The target was a DRBM domain-containing protein from Polyporales.

Target sequence: MSLNDGTVALNNLLQQKNQLTLLSWEESRSGPHHAPLWTSICKINGQEIARGTGAAKYLARDMAAKAAHEYLTQAAAGQ

Starting antibody Fv, numbered sequentially along each chain: VH: QVQLVESGGGLVKPGGSLRLSCVSSGFNIDVSLMSWVRQAPGGGLEWVANIFFVLQSIYYVDSVKGRFTSSRDNTKNSLFLQLNSLRAEDTGIYYCTRTFPDEENWGQGTLVTVSS VL: DVVLTQSPLSLPVILGQPASISCRSSQSLLHSNGNTYLNWFQQRPGQSPRRLIYKVSNRDSGVPERFSGSGSGTDFTLEISRVEAEDVGIYYCMQSVQKSKTFGQGTKVEIK

Backbone model:
């Protein structure tokens, strides 16, 4: 999968279940100015189900989205 | 801190019914991968049901389909398993579980005995 | 259903020595997403099962590093590098590649 495939896969899974509106994100930046660390937290209905980190926001979000998609795939498979 | 506490097991005759409860804390059962797992007297484990309520995702093992139904009460953060038309082979310890990517939590189990 | 066959079914071990448990699957546990969903569980006497390893080789939170998993496709191994007294119990492999999750028959580990 290329970069951003995690967010596409997560959105597609939730849209197939008609649950995309439950998805929300909490994102923050930390670390030194020249080497920031982004943290993205993926939430379903307000509860964290995955998080990711990265040097840029989209990298942190893609990592979190891949982890969330895997978790939900375990839950949703074969329904 | 995550806790899962099962109750409602007991002795019942074949064809009878029981309702198992799993009172949970430290997480929201609606947005968690929840399961019922049973352990036979000989030690064998069987994954009976997988549930993710907000995704409307519920799976039952073939041997219990049509007889067992899982539900919840969000106000009590509780998961239930209704056991109907019980058979001797349903005898065992029933565990409630919550699966997370790097953590899996199990209750202590509740004993169901189906005997004439 | 996927059938998991464990070997050996009974494993006497010596404290401080390595131990190894094998699990063979009737079909590949590789999911189309590229992950292999083979898990290992431990059940100590009088306790509920506890997951040790997920996705072949990942230790669950709080699991000692003496436990390691390996394998691919249909053949998997759980290793204990140095057996401790607390490692006594029954060990199960379990597949979660399908919604019909299944366990191996278990391996009883006892100290010689």
């Amino acid at each position: 999968m290329s970069l951003n495939d995690g967010t596409v896969a997560l959105n597609n899974l939730l849209q197939q279940k008609n649950q995309l509106t439950l998805l929300s994100w909490e994102e923050s930046r930390s670390g030194p100015h020249h080497a920031p660390l982004w943290t993205s937290i993926c939430k379903i209905n307000g509860q964290e189900i995955a998080r990711g980190t990265g040097a840029a926001k989209y990298l942190a979000r893609d990592m979190a989205a891949k982890a969330a998609h895997e978790y939900l795939t375990q839950a949703a498979a074969g329904q | 801190q995550v806790q899962l506490v099962e109750s409602g097991g007991g002795l019942v005759k074949p064809g009878g019914s029981l309702r198992l409860s799993c009172v949970s804390s430290g997480f929201n059962i609606d947005v968690s991968l929840m399961s019922w797992v049973r352990q036979a007297p000989g030690g064998g484990l069987e994954w009976v049901a997988n549930i993710f309520f907000v995704l409307q995702s519920i799976y039952y093992v073939d041997s219990v389909k049509g007889r067992f139904t899982s539900s919840r009460d969000n106000t009590k953060n509780s998961l239930f398993l209704q056991l109907n038309s019980l058979r001797a082979e349903d005898t065992g310890i029933y565990y409630c579980t919550r699966t997370f990517p790097d953590e899996e939590n199990w209750g202590q189990g509740t004993l169901v005995t189906v005997s004439s | 259903d996927v059938v998991l066959t464990q070997s050996p079914l009974s494993l006497p071990v010596i404290l401080g020595q390595p131990a190894s448990i094998s699990c063979r699957s009737s079909q590949s546990l590789l999911h189309s997403n590229g992950n292999t969903y083979l898990n290992w569980f431990q059940q100590r006497p009088g306790q509920s099962p506890r997951r040790l390893i997920y996705k072949v080789s990942n230790r669950d939170s709080g699991v000692p590093e003496r436990f390691s998993g390996s394998g691919s496709g249909t053949d998997f191994t759980l290793e204990i590098s140095r057996v401790e007294a607390e490692d006594v119990g029954i060990y199960y492999c379990m597949q979660s590649v399908q919604k019909s999750k299944t366990f191996g028959q278990g391996t009883k580990v006892e100290i010689k």

Every structure and binding outcome here came from prediction, and nothing was measured.

## Round 1: heavy Y59N

Heavy Y59N, in CDR-H2, left the modelled interaction essentially unchanged. The tyrosine had only grazed target Q79, and the asparagine made similarly faint contact with target A75, A77 and Q79. Neither side chain engaged the target firmly, which probably made the ring dispensable. The starting design remained the parent sequence, the best so far and the basis for the next substitution.

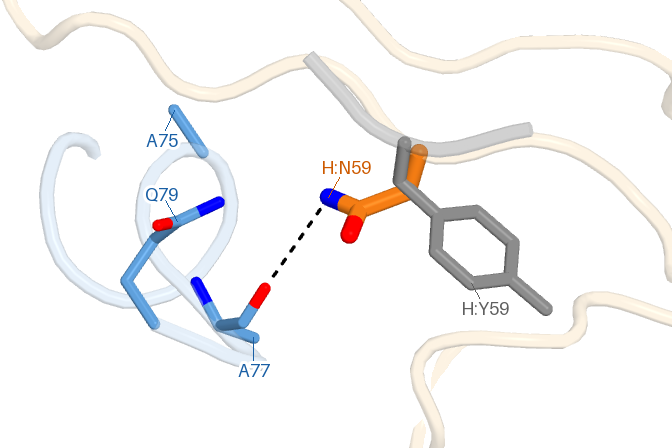
Heavy Y59N near target A75, A77 and Q79, with the old side chain gray, the new one orange and target residues blue. Only one of the repeated predictions is pictured each time, with dashes for its possible hydrogen bonds; only those that persist from model to model count as bonds in the text.

## Round 2: light K99E

The modelled interaction got weaker with light K99E. In CDR-L3, the lysine had rested against target A77, whereas the glutamate lay against G78. The substitution reversed the charge and shortened the side chain, and either might have mattered, but no salt bridge was lost and the small shift in contact did not explain the result. Lysine stayed.

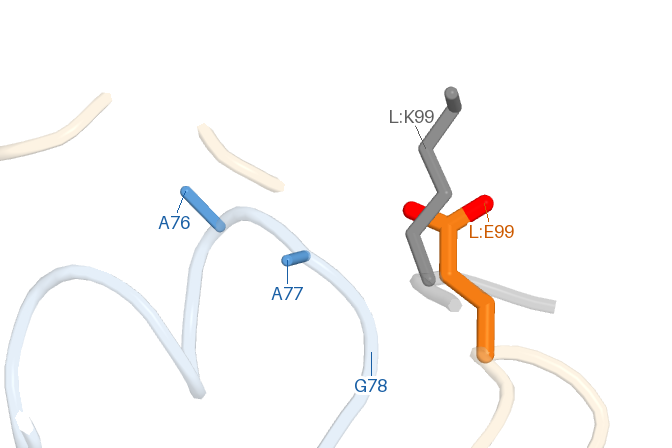
Light K99E beside target A76, A77 and G78.

## Round 3: light Y37F

Light Y37F was predicted to be damaging. This CDR-L1 tyrosine had hydrogen-bonded to target E70 and leaned on both E70 and Q74. Phenylalanine, lacking the hydroxyl, kept only the Q74 contact, and the hydrogen bond from heavy S32 to target Q47 also disappeared. The hydroxyl seemed to help position the ring beside the acidic residue, and the tyrosine was retained.

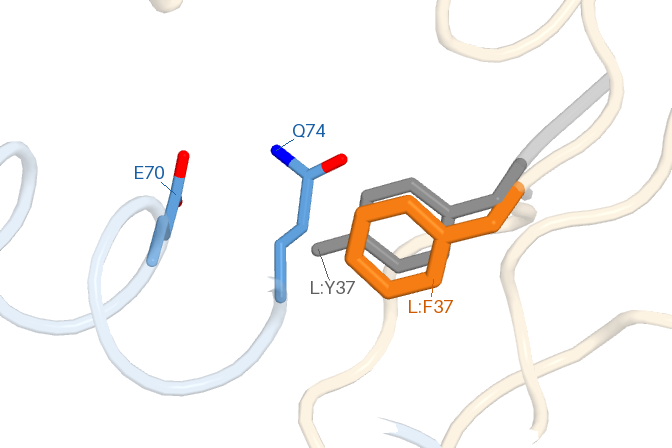
Light Y37F with target E70 and Q74.

## Round 4: heavy V54L

Heavy V54L was predicted to be tolerated. The CDR-H2 valine had touched target L22 while its backbone hydrogen-bonded to Q19. Leucine preserved the L22 contact and replaced the hydrogen bond with packing against Q19. The site apparently had room for either aliphatic residue, but the exchange brought no net gain, so the parent sequence stood.

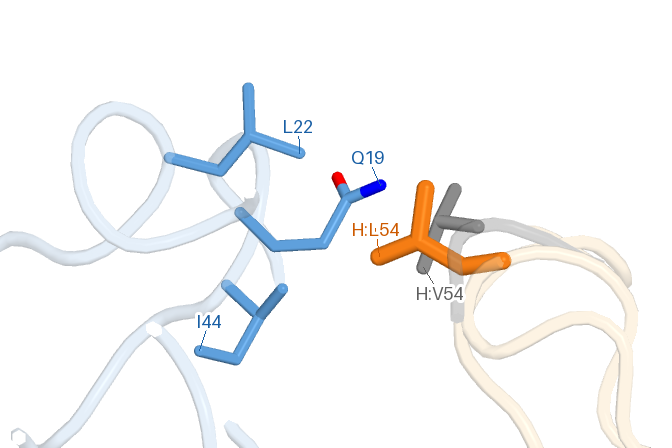
Heavy V54L among target Q19, L22 and I44.

## Round 5: heavy V31W

With heavy V31W, the modelled interaction became weaker. The valine in CDR-H1 had nestled against target I44 and Q47, with a backbone hydrogen bond to Q47. The tryptophan variant could not be placed reliably, so its contacts were unknown. A large indole plausibly did not fit where a compact side chain had met the target's strands, and the substitution was dropped.

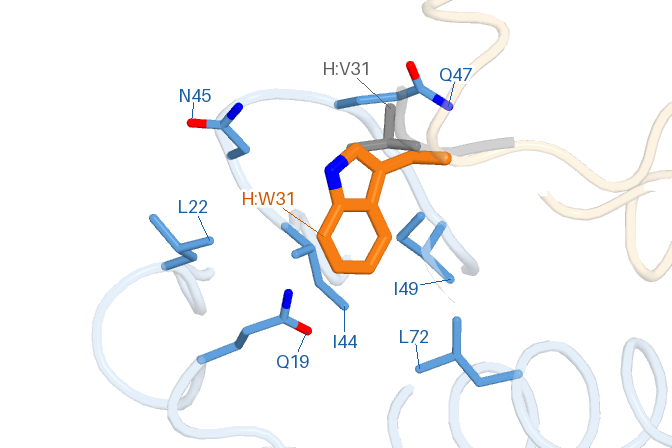
Heavy V31W with nearby target residues, including I44, Q47 and I49.

## Round 6: heavy T99L

Heavy T99L weakened the modelled interaction and was set aside. Both threonine and leucine at this CDR-H3 position made a backbone hydrogen bond to target Y71. The losses appeared in CDR-H1, where heavy N28, V31 and S32 all gave up their hydrogen bonds to target Q47. The larger side chain may have displaced the neighbouring loop even though its own contact survived.

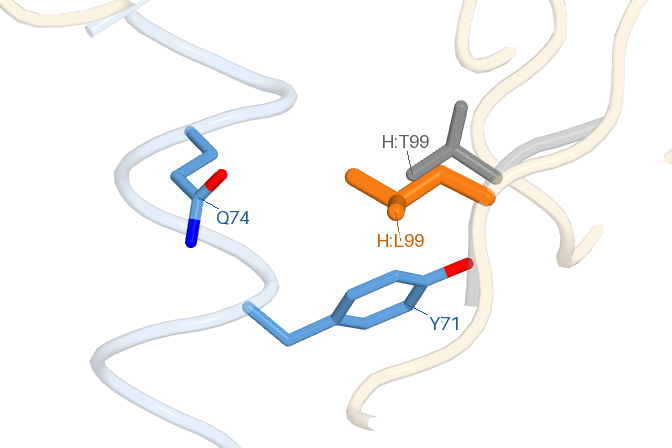
Heavy T99L near target Y71 and Q74.

## Round 7: heavy L33I

Predicted binding held steady with heavy L33I, in CDR-H1. Like leucine, isoleucine lay against target Y71 and A75 and made a backbone hydrogen bond to Y71; it also reached Q74. The isomers have similar size and hydrophobicity, and this part of the helix seemed indifferent to where the side chain branched. The parent sequence kept leucine.

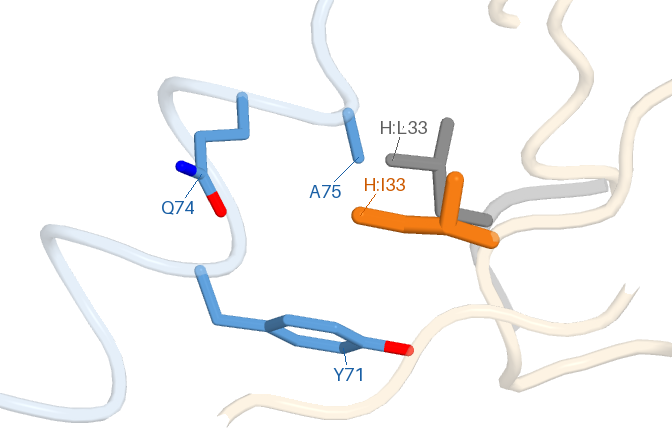
Heavy L33I beside target Y71, Q74 and A75.

## Round 8: heavy L55W

The substitution heavy L55W was predicted to be tolerated, without advantage. The CDR-H2 leucine had contacted target L72. Tryptophan spread across L13, K17, Q19, L72 and A76 and hydrogen-bonded to Q19. Meanwhile, heavy V31 lost its backbone hydrogen bond to target Q47, and heavy F52 left target Y71. Those losses may have offset the wider local footprint, and tryptophan was not adopted.

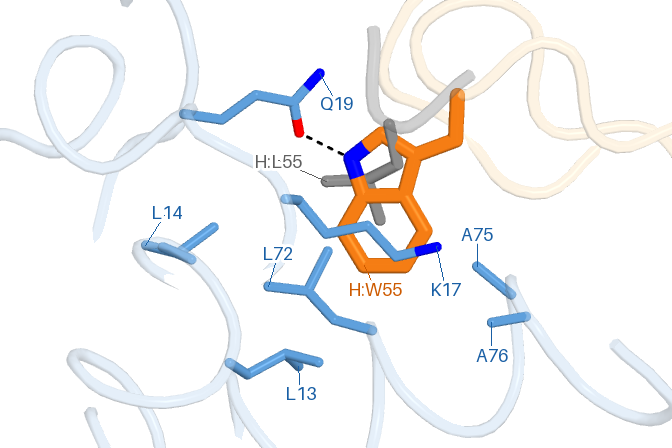
Heavy L55W surrounded by target residues including L13, K17, Q19, L72 and A76.

## Round 9: heavy N28L

The modelled interaction got stronger with heavy N28L. In CDR-H1, the asparagine had engaged target Q47 through a backbone hydrogen bond, which did not require its side-chain amide. Leucine preserved that bond and added packing against Q47. Glutamine has methylene groups that a nonpolar neighbour can cover, which likely accounted for the gain. This variant became the parent sequence.

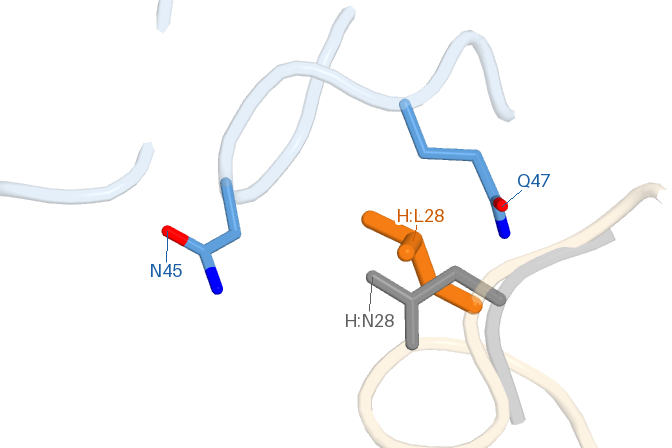
Heavy N28L next to target N45 and Q47.

## Round 10: heavy L55D

Heavy L55D was predicted to be severely damaging. Leucine had rested on target L72, but the aspartate variant yielded no dependable binding arrangement. A short, charged side chain would be costly to strip of water beside this nonpolar surface. Together with the tolerated tryptophan, the result suggested that hydrophobic character mattered more here than exact size. Leucine remained.

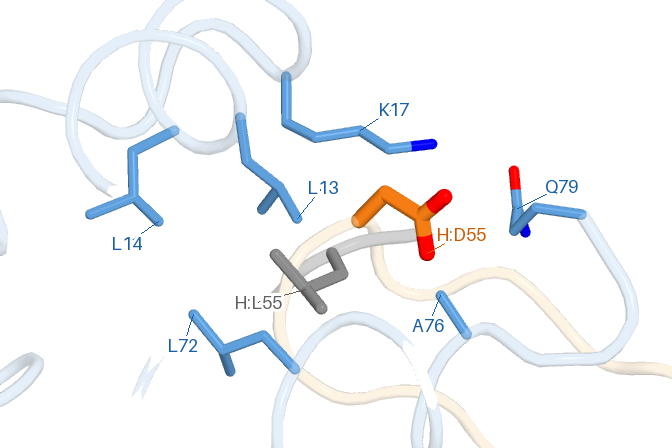
Heavy L55D, laid onto the earlier design's pose, near target L13, K17 and L72.

## Round 11: heavy Q56I

Heavy Q56I made the modelled interaction weaker. The CDR-H2 glutamine had only brushed target Q19, and isoleucine found no consistent partner. Elsewhere, heavy F100 gained contact with target E48 while light K99 lost target A77. These scattered changes offered no clear explanation, although a β-branched residue might have altered the loop's shape. The substitution was discarded.

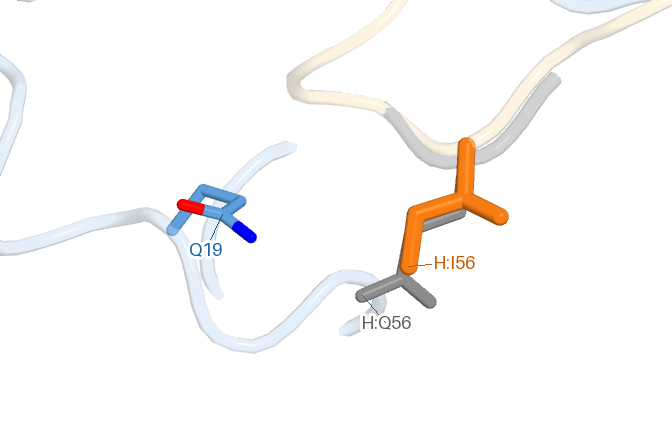
Heavy Q56I and target Q19.

## Round 12: heavy V31Y

The modelled interaction became much weaker with heavy V31Y. As with tryptophan, no trustworthy pose emerged to replace valine's packing against target I44 and Q47 and its backbone hydrogen bond to Q47. Since both aromatic residues were unfavorable, limited space was the simplest inference. The parent sequence kept valine.

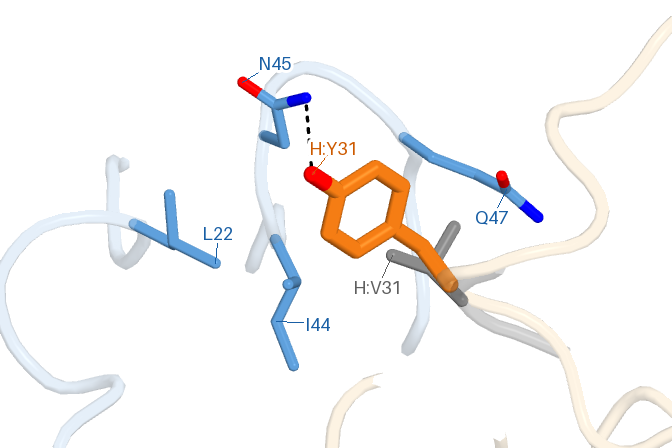
Heavy V31Y with target L22, I44, N45 and Q47.

## Round 13: light K55R

Light K55R was predicted to be damaging and was not retained. The CDR-L2 lysine had formed a salt bridge with target E70. Arginine scarcely reached that residue, and light Y37 lost its hydrogen bond to E70 as well. Although the positive charge was conserved, the broad, flat guanidinium group apparently could not reproduce the geometry of lysine's smaller ammonium group.

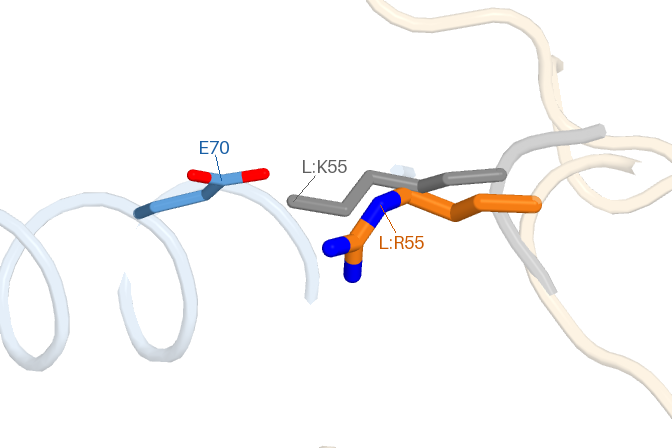
Light K55R near target E70.

## Round 14: heavy F52L

Heavy F52L was predicted to be advantageous. The CDR-H2 phenylalanine had lain across target Y71, L72 and A75, whereas leucine touched only L72 and A75. Heavy L55 gained contact with target L13, and heavy V31 lost its backbone hydrogen bond to target Q47. The smaller side chain perhaps let the loop settle more closely against the helices. The substitution joined heavy N28L in the parent sequence.

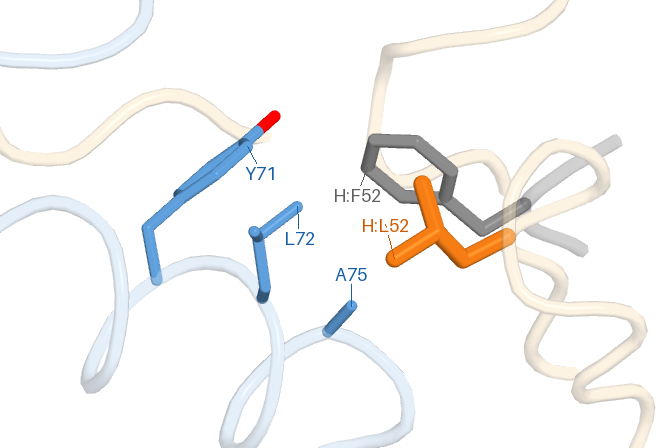
Heavy F52L against target Y71, L72 and A75.

## Round 15: heavy P101L

Heavy P101L strengthened the modelled interaction and was carried forward. Both proline and leucine at this CDR-H3 position contacted target Y71, but CDR-H1 rearranged. Heavy L28 gained target N45, while heavy V31 reached target I49 and formed a backbone hydrogen bond to Y71. Heavy S32 lost its hydrogen bond to target Q47, and heavy L33 lost both its backbone bond and its packing with Y71. Removing proline's backbone constraint may have allowed a better overall fit.

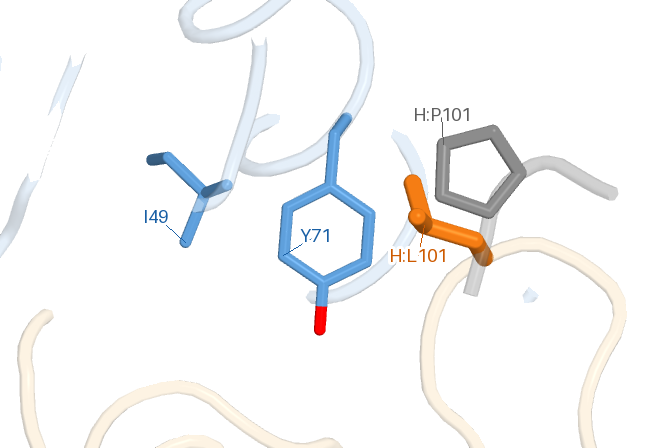
Heavy P101L with target I49 and Y71.

## Round 16: light N35Q

Light N35Q made no appreciable difference to the modelled interaction. This CDR-L1 asparagine had hydrogen-bonded to target E70 in the starting design, but by now it merely skimmed target Q74. The longer glutamine made no lasting contact. With the position at the margin of the interface, there was probably little to lose, and the parent sequence was unchanged.

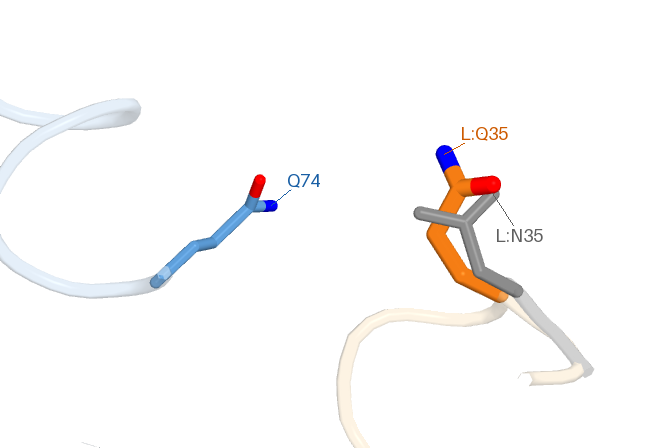
Light N35Q near target Q74.

## Round 17: heavy F100Y

For heavy F100Y, the modelled interaction got far weaker. The CDR-H3 phenylalanine had sat against target I49 and Y71. Tyrosine lost both contacts and instead hydrogen-bonded to the backbone of target E48. Heavy L28 lost target N45, heavy L33 lost G78, and heavy S57 lost its hydrogen bond to the A76 backbone.

New contacts from heavy L55 to target K17, heavy L101 to I49 and light Y37 to Q74 did not compensate. Satisfying the added hydroxyl seemingly drew the ring out of its hydrophobic seat, and phenylalanine was kept.

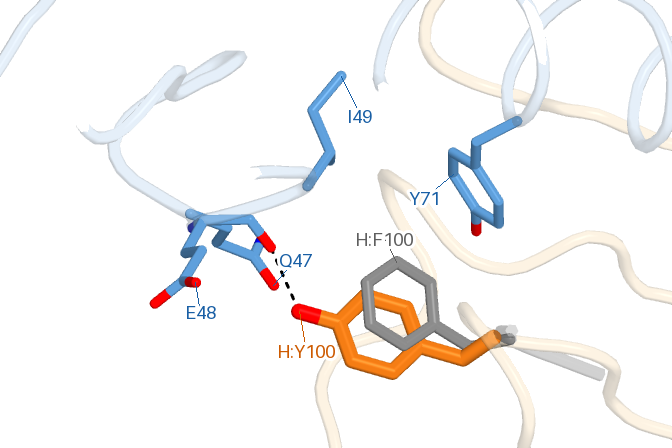
Heavy F100Y among target Q47, E48, I49 and Y71.

## The final design

The best design carried heavy N28L + F52L + P101L, with the light chain unaltered. Its modelled interaction was much stronger than that of the starting design, although the predicted interface was only moderately certain.

Final sequence: VH: QVQLVESGGGLVKPGGSLRLSCVSSGFLIDVSLMSWVRQAPGGGLEWVANILFVLQSIYYVDSVKGRFTSSRDNTKNSLFLQLNSLRAEDTGIYYCTRTFLDEENWGQGTLVTVSS VL: DVVLTQSPLSLPVILGQPASISCRSSQSLLHSNGNTYLNWFQQRPGQSPRRLIYKVSNRDSGVPERFSGSGSGTDFTLEISRVEAEDVGIYYCMQSVQKSKTFGQGTKVEIK

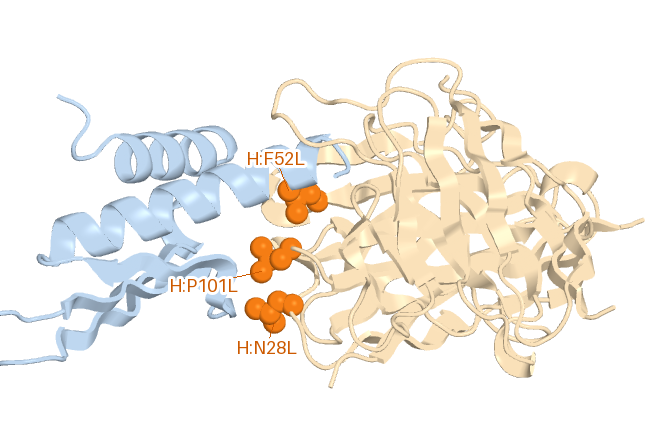
The final complex, with the target pale blue, the binder pale orange and side chains that differ from the start shown as orange spheres.

## What the target wanted

The predictions favored nonpolar heavy-chain residues over the target's strands and final helix. Heavy L28 covered target N45 and Q47, and compact heavy V31 fitted against target I44, Q47 and I49. Heavy F100 bridged target I49 and Y71, with heavy L101 also on Y71. In CDR-H2, leucine was preferred to phenylalanine at heavy 52, ending beside target A75 and A76, while heavy 55 called for a hydrophobic residue near target L13 and L72.

On the light chain, the predictions favored K99 beside target A77, and Y37 and K55 while they engaged target E70. Those E70 contacts were absent from the final model, in which light H31, Y37 and V97 met target Q79, so their importance may have depended on the pose.

The predictions argued most strongly against tyrosine at heavy 31 or 100 and aspartate at heavy 55. They also disfavored tryptophan at heavy 31, isoleucine at heavy 56, leucine at heavy 99 and glutamate at light 99. Overall, they favored moderately sized nonpolar side chains that suited the neighbouring loops, and gave no assured reward for extra bulk or an added hydrogen bond.